The target was a bacterial DUF4326 domain-containing protein, possibly one domain of a longer chain. Its site was a mostly helical surface with both hydrophobic and charged side chains.

Target sequence: MPTRIQRRRTKGWRMPPNTKYVGRPTQWGNPFTVGEEIPFLPGRKVADKRHAFSLFVGHAPLQAQLVIATRMNLRGFDLACWCPLDQPCHADVLLEIANA

Starting nanobody: DVQLVESGGGLVQAGGSLRLSCAASGFTISKYWMYWGRQAPGKGREWVSFILPLRGITAYASSVKGRFTISRDNAKNTLYLQMNNLKPEDTALYYCAKLDLRYALPLMSWGQGTQVTVSS

Co-folded model of the target and the binder:
């Protein structure tokens, strides 16, 4: 079963085989940035990473092109981002969409 | 055939609690994105909470975070919403929904809903 991988900055770290990076600036990145305005709610800001994740959960499955691209390009791959594995992140959502 | 039947709604005083249930048949709830949504009179539909199938990760609308808890009982094929510290603005028709992402366009199936009314 595909899983989430934490990309590291440590010396010698390499992307494992059968793994795709899904953070920014790729098309897979979470568009909801902590501290920035929420595009469809003017005057409201993304409060923290958990809030950014929750916004992505509600947004992503309604974006038909993202759903199609995710299934076509990410199905069967482990997905890497910078987020610690003990916290949910947008890559968890992409895993659910891709492998549904 | 897919059926979703909500129950547990009613009239409750502000500050009170309710637990909603959604009995599912025709599919296995643990395999799908499951939601609670709500619709207040004269307002659009709003998502409330999700539970994701593969990892069971939950998410909440900011208006209900810390007060509502989504869960499922896979043995009973039933989705729950525990609602605590209810407020008048939580008054709405609450419905559960199944999201099917196997198609190019997501398909939603939802129940008829259960009314929650929170009085001051």

Numbering runs sequentially along each chain, not by an antibody scheme. All structures were modelled, and every binding effect was predicted from them rather than measured.

Initially, binder W33 in CDR1 lay against target V57, P61, V93, E96 and I97. CDR2 gathered around target E96, while CDR3 reached target P61, I97 and R71. Each trial edited the template, meaning the best design so far.

In trial 1, the I29->V/L105->P variant was predicted to bind more tightly than the start, and became the template. Neither CDR1 residue at 29 made steady contact, and proline gave up a glancing touch on target A64. Binder I57 gained packing on target P88, while binder T58 lost its backbone hydrogen bond to target R50. Proline may have stiffened CDR3, but neither edit was isolated.

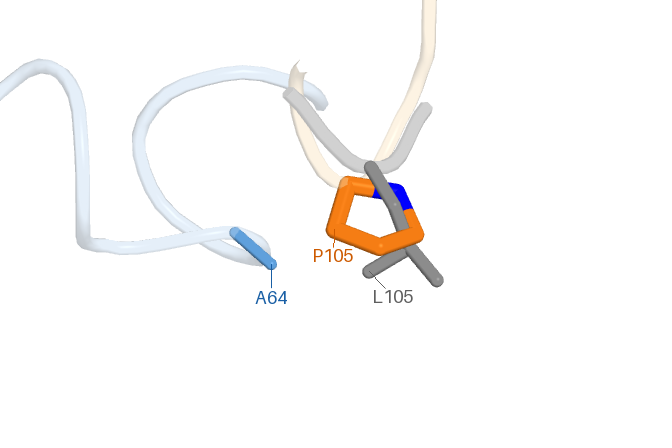
L105->P near target A64, with the old side chain gray, the new one orange and target residues blue. In every panel, a dashed line is a polar contact in that particular model; a bond that most other predictions lack is treated as absent in the text.

Trial 2 made I57->G/R102->Y, and the predicted verdict was strongly destabilizing for binding. Binder I57 had rested on target F53, P88 and D92, and binder R102 had formed a backbone hydrogen bond to target R71. The variant could not be placed reliably, so lost packing at glycine was only a possible cause.

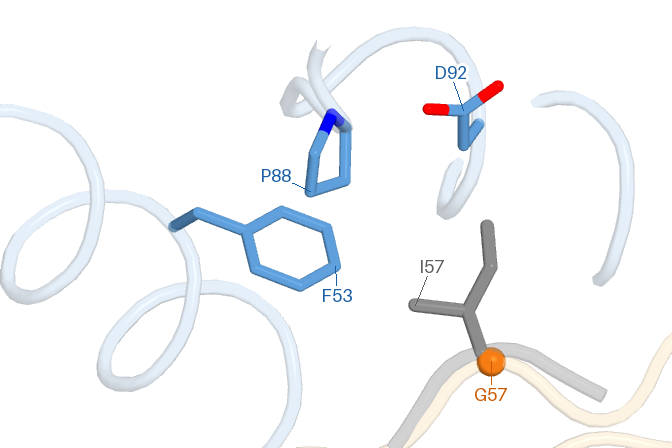
I57->G laid onto the template's pose, with target F53, P88 and D92.

Computed binding for L54->M, in trial 3, was essentially unaltered, and leucine stayed. Both residues packed against target E96 and made a backbone hydrogen bond to it, suggesting that this CDR2 position accepted another hydrophobic side chain of similar size.

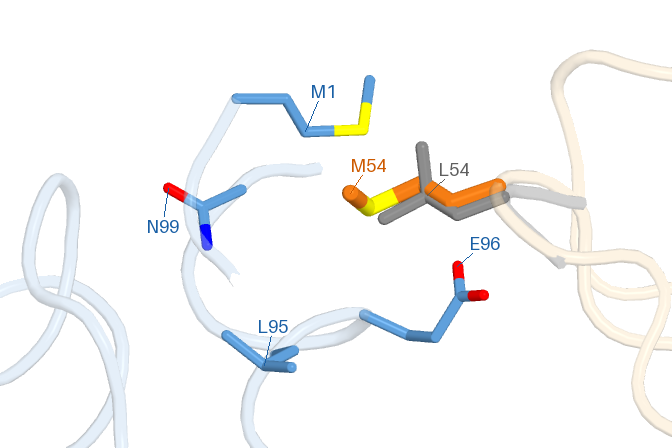
L54->M among target M1, L95, E96 and N99.

Taken alone, Y103->G in trial 4 was expected to bind about as tightly as the template, and was not kept. Tyrosine had only grazed target R71. Glycine made a backbone hydrogen bond to it while binder R102 lost its own, plausibly an even trade within CDR3.

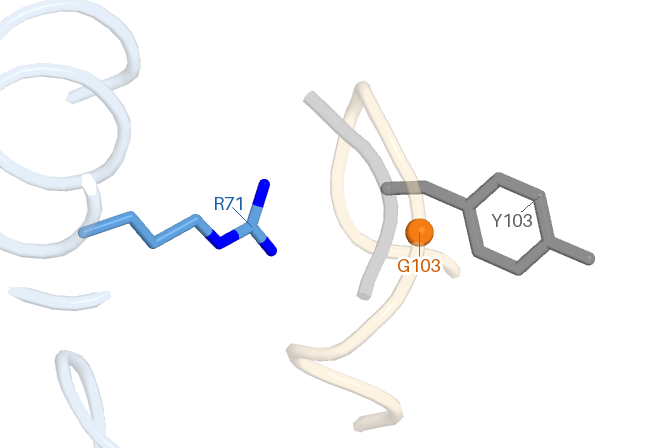
Y103->G beside target R71.

For L54->R/P105->L, trial 5 returned a prediction of destabilized binding. Arginine kept leucine's contacts with target E96, reached target M1 and hydrogen-bonded to the backbone of target P2. Binder L105 again brushed target A64. These added contacts did not explain the decline, which could have come from either edit.

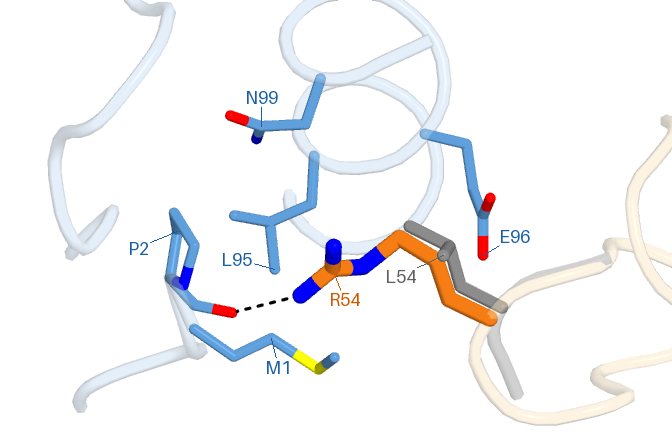
L54->R with target M1, P2, L95, E96 and N99.

Trial 6, F50->S/L101->Y, left computed binding about the same and was not adopted. Serine retained little of phenylalanine's packing on target V57. Tyrosine kept leucine's contacts with target R71 and I97 and added target P61 and V67. A CDR3 gain might have offset a CDR2 loss, though the pair could not establish that.

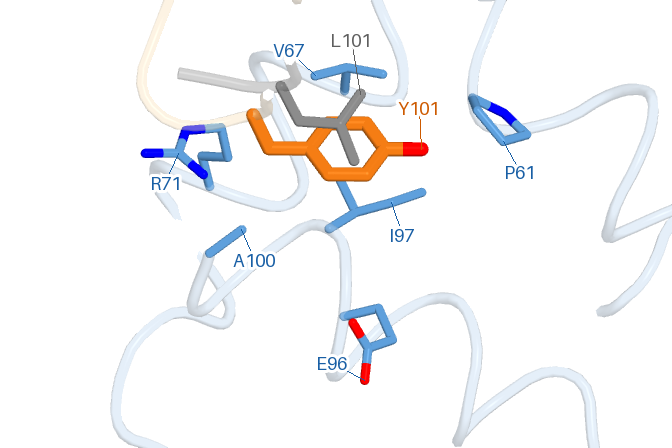
L101->Y among target P61, V67, R71 and I97.

The R102->E/A104->V variant of trial 7 was predicted to bind more tightly than the template, and replaced it. Binder position 102 lost its backbone hydrogen bond to target R71, keeping only marginal contact, while valine sat on target I68 as alanine had. Negative charge near that arginine and a larger hydrophobic group against the isoleucine were both plausible benefits, but were not separated.

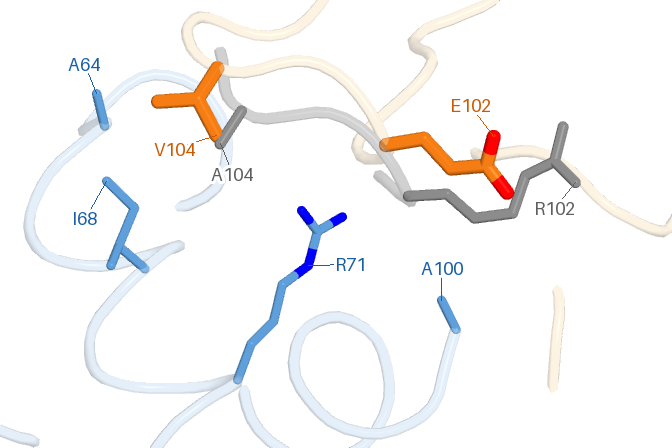
R102->E/A104->V with target A64, I68, R71 and A100.

The edit in trial 8 was G56->V, modelled as strongly destabilizing for binding. Glycine had skimmed target E96, and valine made no lasting contact. So small a difference hardly explained the drop; the CDR2 turn may have needed a backbone shape that glycine adopts easily.

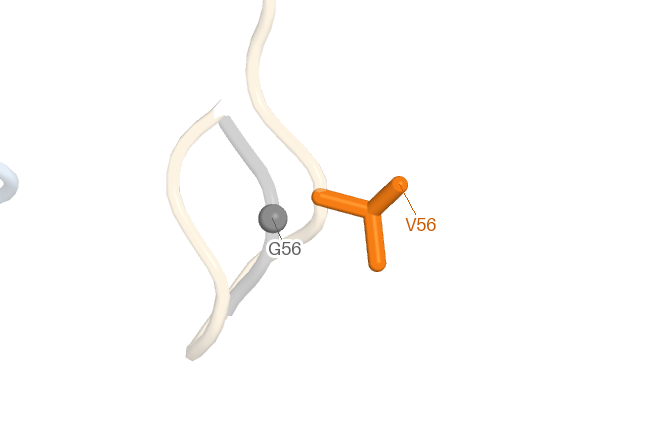
G56->V, with no target residue near enough to draw.

Computed binding for M108->T, in trial 9, was tighter, and the edit was carried forward. Methionine had lightly touched target L62, whereas threonine had no steady partner. Elsewhere, binder L54 gained packing on target A100 and binder R55 a hydrogen bond to the backbone of target P2, so this CDR3 edit may have acted indirectly.

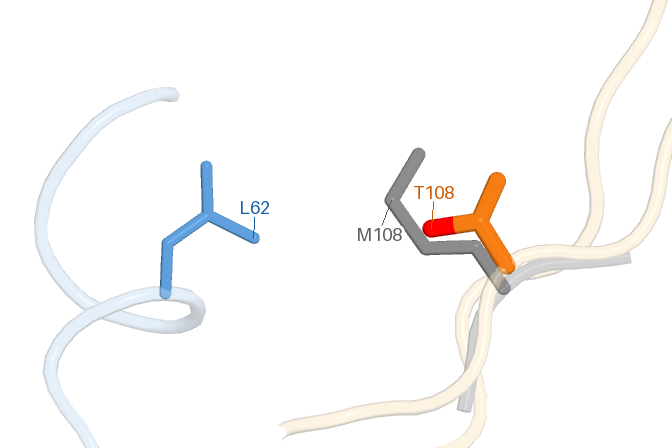
M108->T near target L62.

In trial 10, F50->T/R55->E was expected to bind far less tightly than the template, and gave no dependable pose. Binder F50 had covered target V57 and G58, and binder R55 had hydrogen-bonded to target P2 and E96. Losing the ring or placing an acid near target E96 could each have been costly.

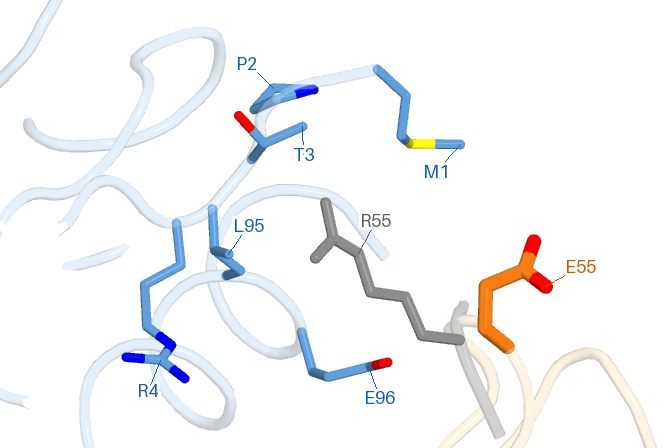
R55->E laid onto the template's pose, with target P2, R4, L95 and E96.

Trial 11 made I57->L, predicted to stabilize binding, and it entered the template. Isoleucine had packed on target F53 and D92, leucine only on the latter. Packing of binder K65 on target R50 and binder L99 on target L62 also disappeared. The contacts did not account for the gain.

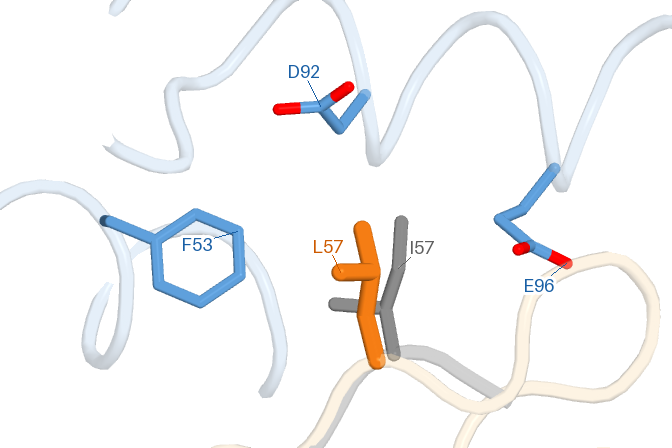
I57->L beside target F53, D92 and E96.

For L52->A/A59->L in trial 12, computed binding was much weaker, with no trustworthy placement. Binder L52 had leaned on target E96, and binder A59 on target S54 and V57. Shrinking the first may have left a gap, and enlarging the second may have crowded the helix.

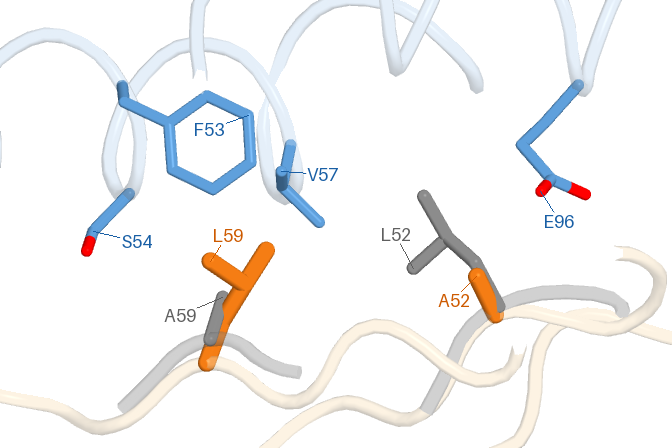
L52->A/A59->L with target F53, S54, V57 and E96.

Taken alone, L101->Y in trial 13 was predicted to bind far less tightly than the template. Leucine's packing on target P61 and backbone hydrogen bond to target R71 gave way to faint contacts with target V67, R71 and I97. Tyrosine had been tolerated alongside F50->S on an earlier template, so its fit apparently depended on the surrounding sequence.

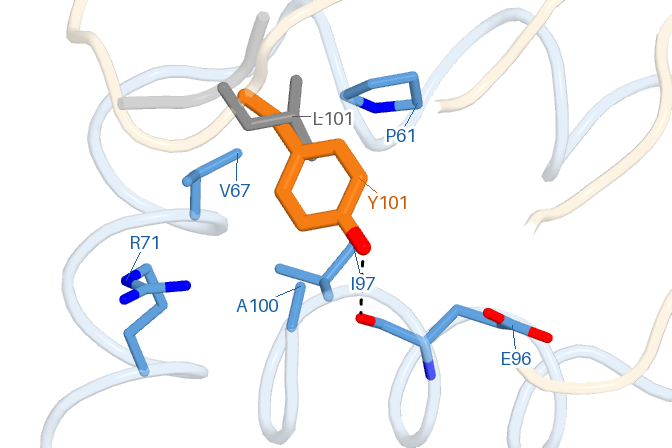
L101->Y with target P61, V67, R71 and I97.

The predicted verdict on trial 14, L52->I/G56->D, was destabilizing for binding. Isoleucine scarcely reached target E96, where leucine had packed, and aspartate lost glycine's slight touch there. Binder W33 gained a hydrogen bond to target E96 but left target I97. Altered branching or the loss of glycine may have reshaped CDR2.

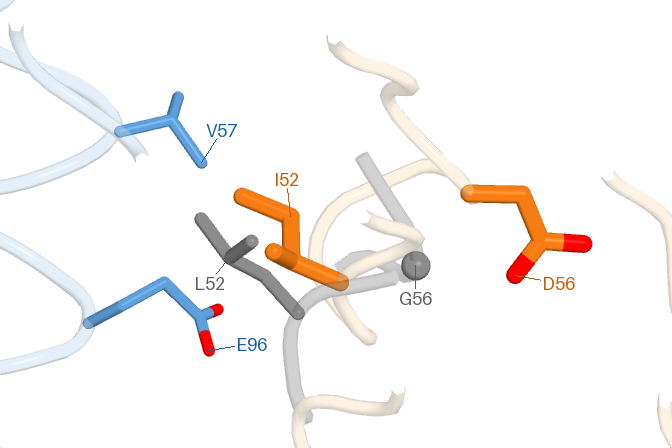
L52->I/G56->D near target V57 and E96.

Computed binding for V104->D/P105->L, in trial 15, was far weaker. Aspartate kept little of valine's packing on target I68, as might be expected of a charge facing a hydrophobic side chain. Neither residue at binder position 105 made steady contact, but removing proline could also have mattered.

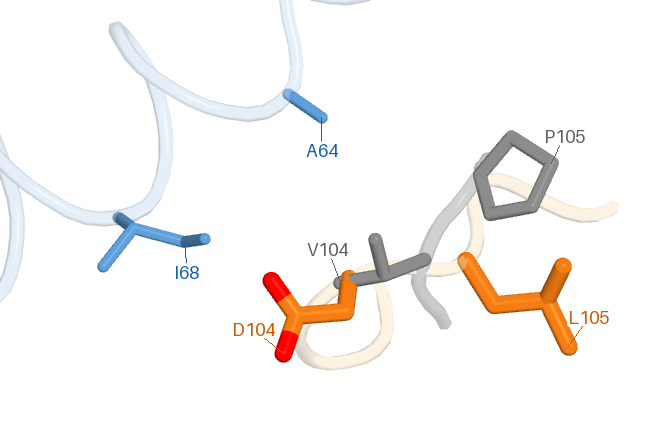
V104->D/P105->L near target A64 and I68.

Trial 16's L52->M/L101->V variant was expected to bind much less tightly than the template. Methionine extended leucine's packing from target E96 to target F53 and V93. The shorter valine kept the backbone hydrogen bond to target R71 but lost target P61, and binder L54 left target N99 and A100. Those losses may have outweighed the new packing, with neither edit isolated.

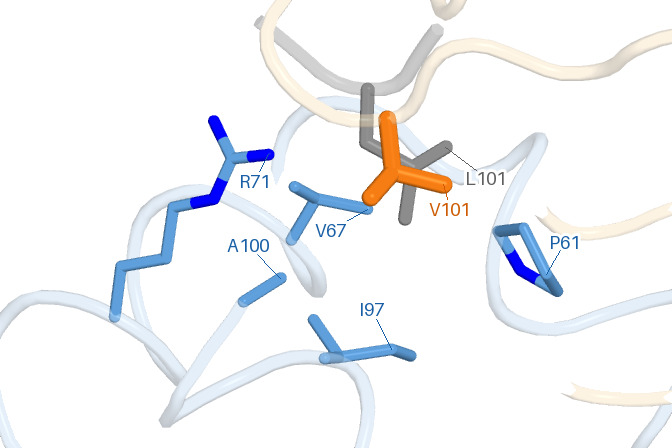
L101->V among target P61, V67, R71 and I97.

Trial 17 made W33->M/R55->Y, modelled as severely destabilizing for binding. Methionine retained target P61, E96 and I97 but lacked tryptophan's reach to target V57 and V93. Tyrosine preserved the hydrogen bonds and packed on target M1, L95 and E96, but forfeited arginine's salt bridge to target D92. Either loss could have been responsible.

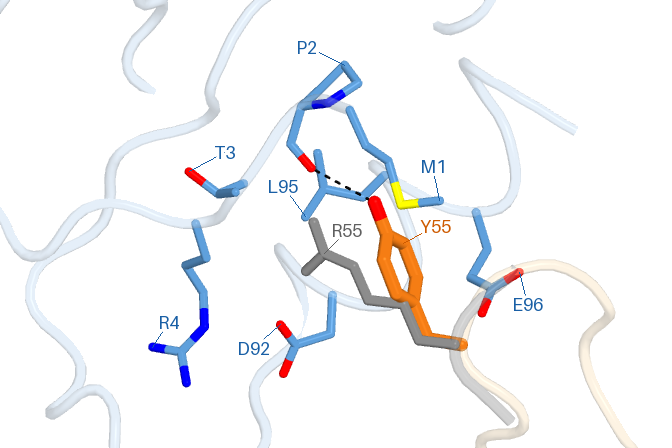
R55->Y with target M1, P2, D92, L95 and E96.

For G56->R/A59->W in trial 18, computed binding was far weaker, and the pose was uncertain. Binder G56 had just touched target E96, and binder A59 had nestled against target S54 and V57. Bulky replacements may have distorted the turn or clashed with the helix.

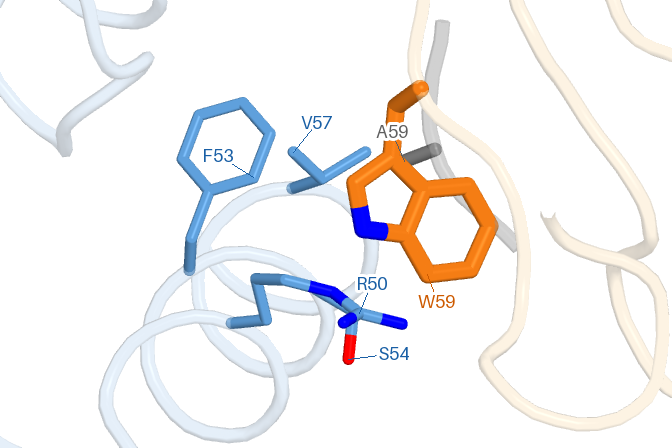
A59->W beside target R50, F53, S54 and V57.

The best design came from trial 11 and carried I29->V/I57->L/R102->E/A104->V/L105->P/M108->T. It was predicted to bind far better than the start, with a confidently modelled interface.

Final sequence: DVQLVESGGGLVQAGGSLRLSCAASGFTVSKYWMYWGRQAPGKGREWVSFILPLRGLTAYASSVKGRFTISRDNAKNTLYLQMNNLKPEDTALYYCAKLDLEYVPPLTSWGQGTQVTVSS

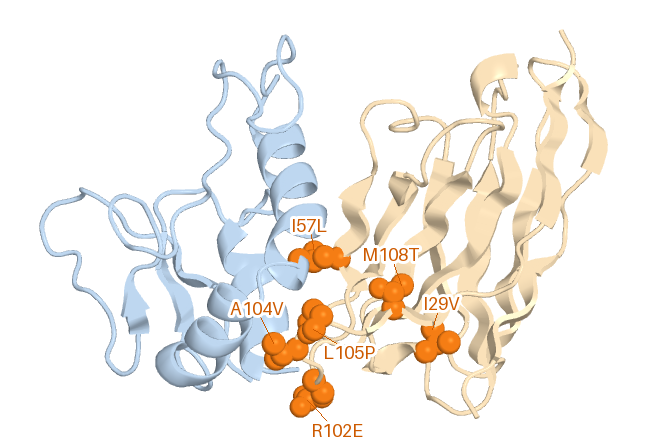
The final complex, with the target pale blue, the binder pale orange and side chains that differ from the start as orange spheres.

The predictions favored a broad aromatic at binder W33, spanning target V57, P61, V93, E96 and I97, with binder W47 and F50 against the helix bearing target V57. Around target E96, they favored leucine at binder 52, leucine or methionine at 54, and arginine at 55, which paired with target D92. Leucine outperformed isoleucine at binder 57. In CDR3, they favored binder L101 on target P61 and R71, a small hydrophobic residue at 104 against target I68, and binder E102, P105 and T108 despite little direct contact.

The clearest edits to avoid on the later templates were G56->V and L101->Y, each predicted to be very costly alone. Evidence from paired edits also argued, less firmly, against bulk at binder 59, acids at 55 or 104, and smaller side chains at 33, 52, 57 or 101.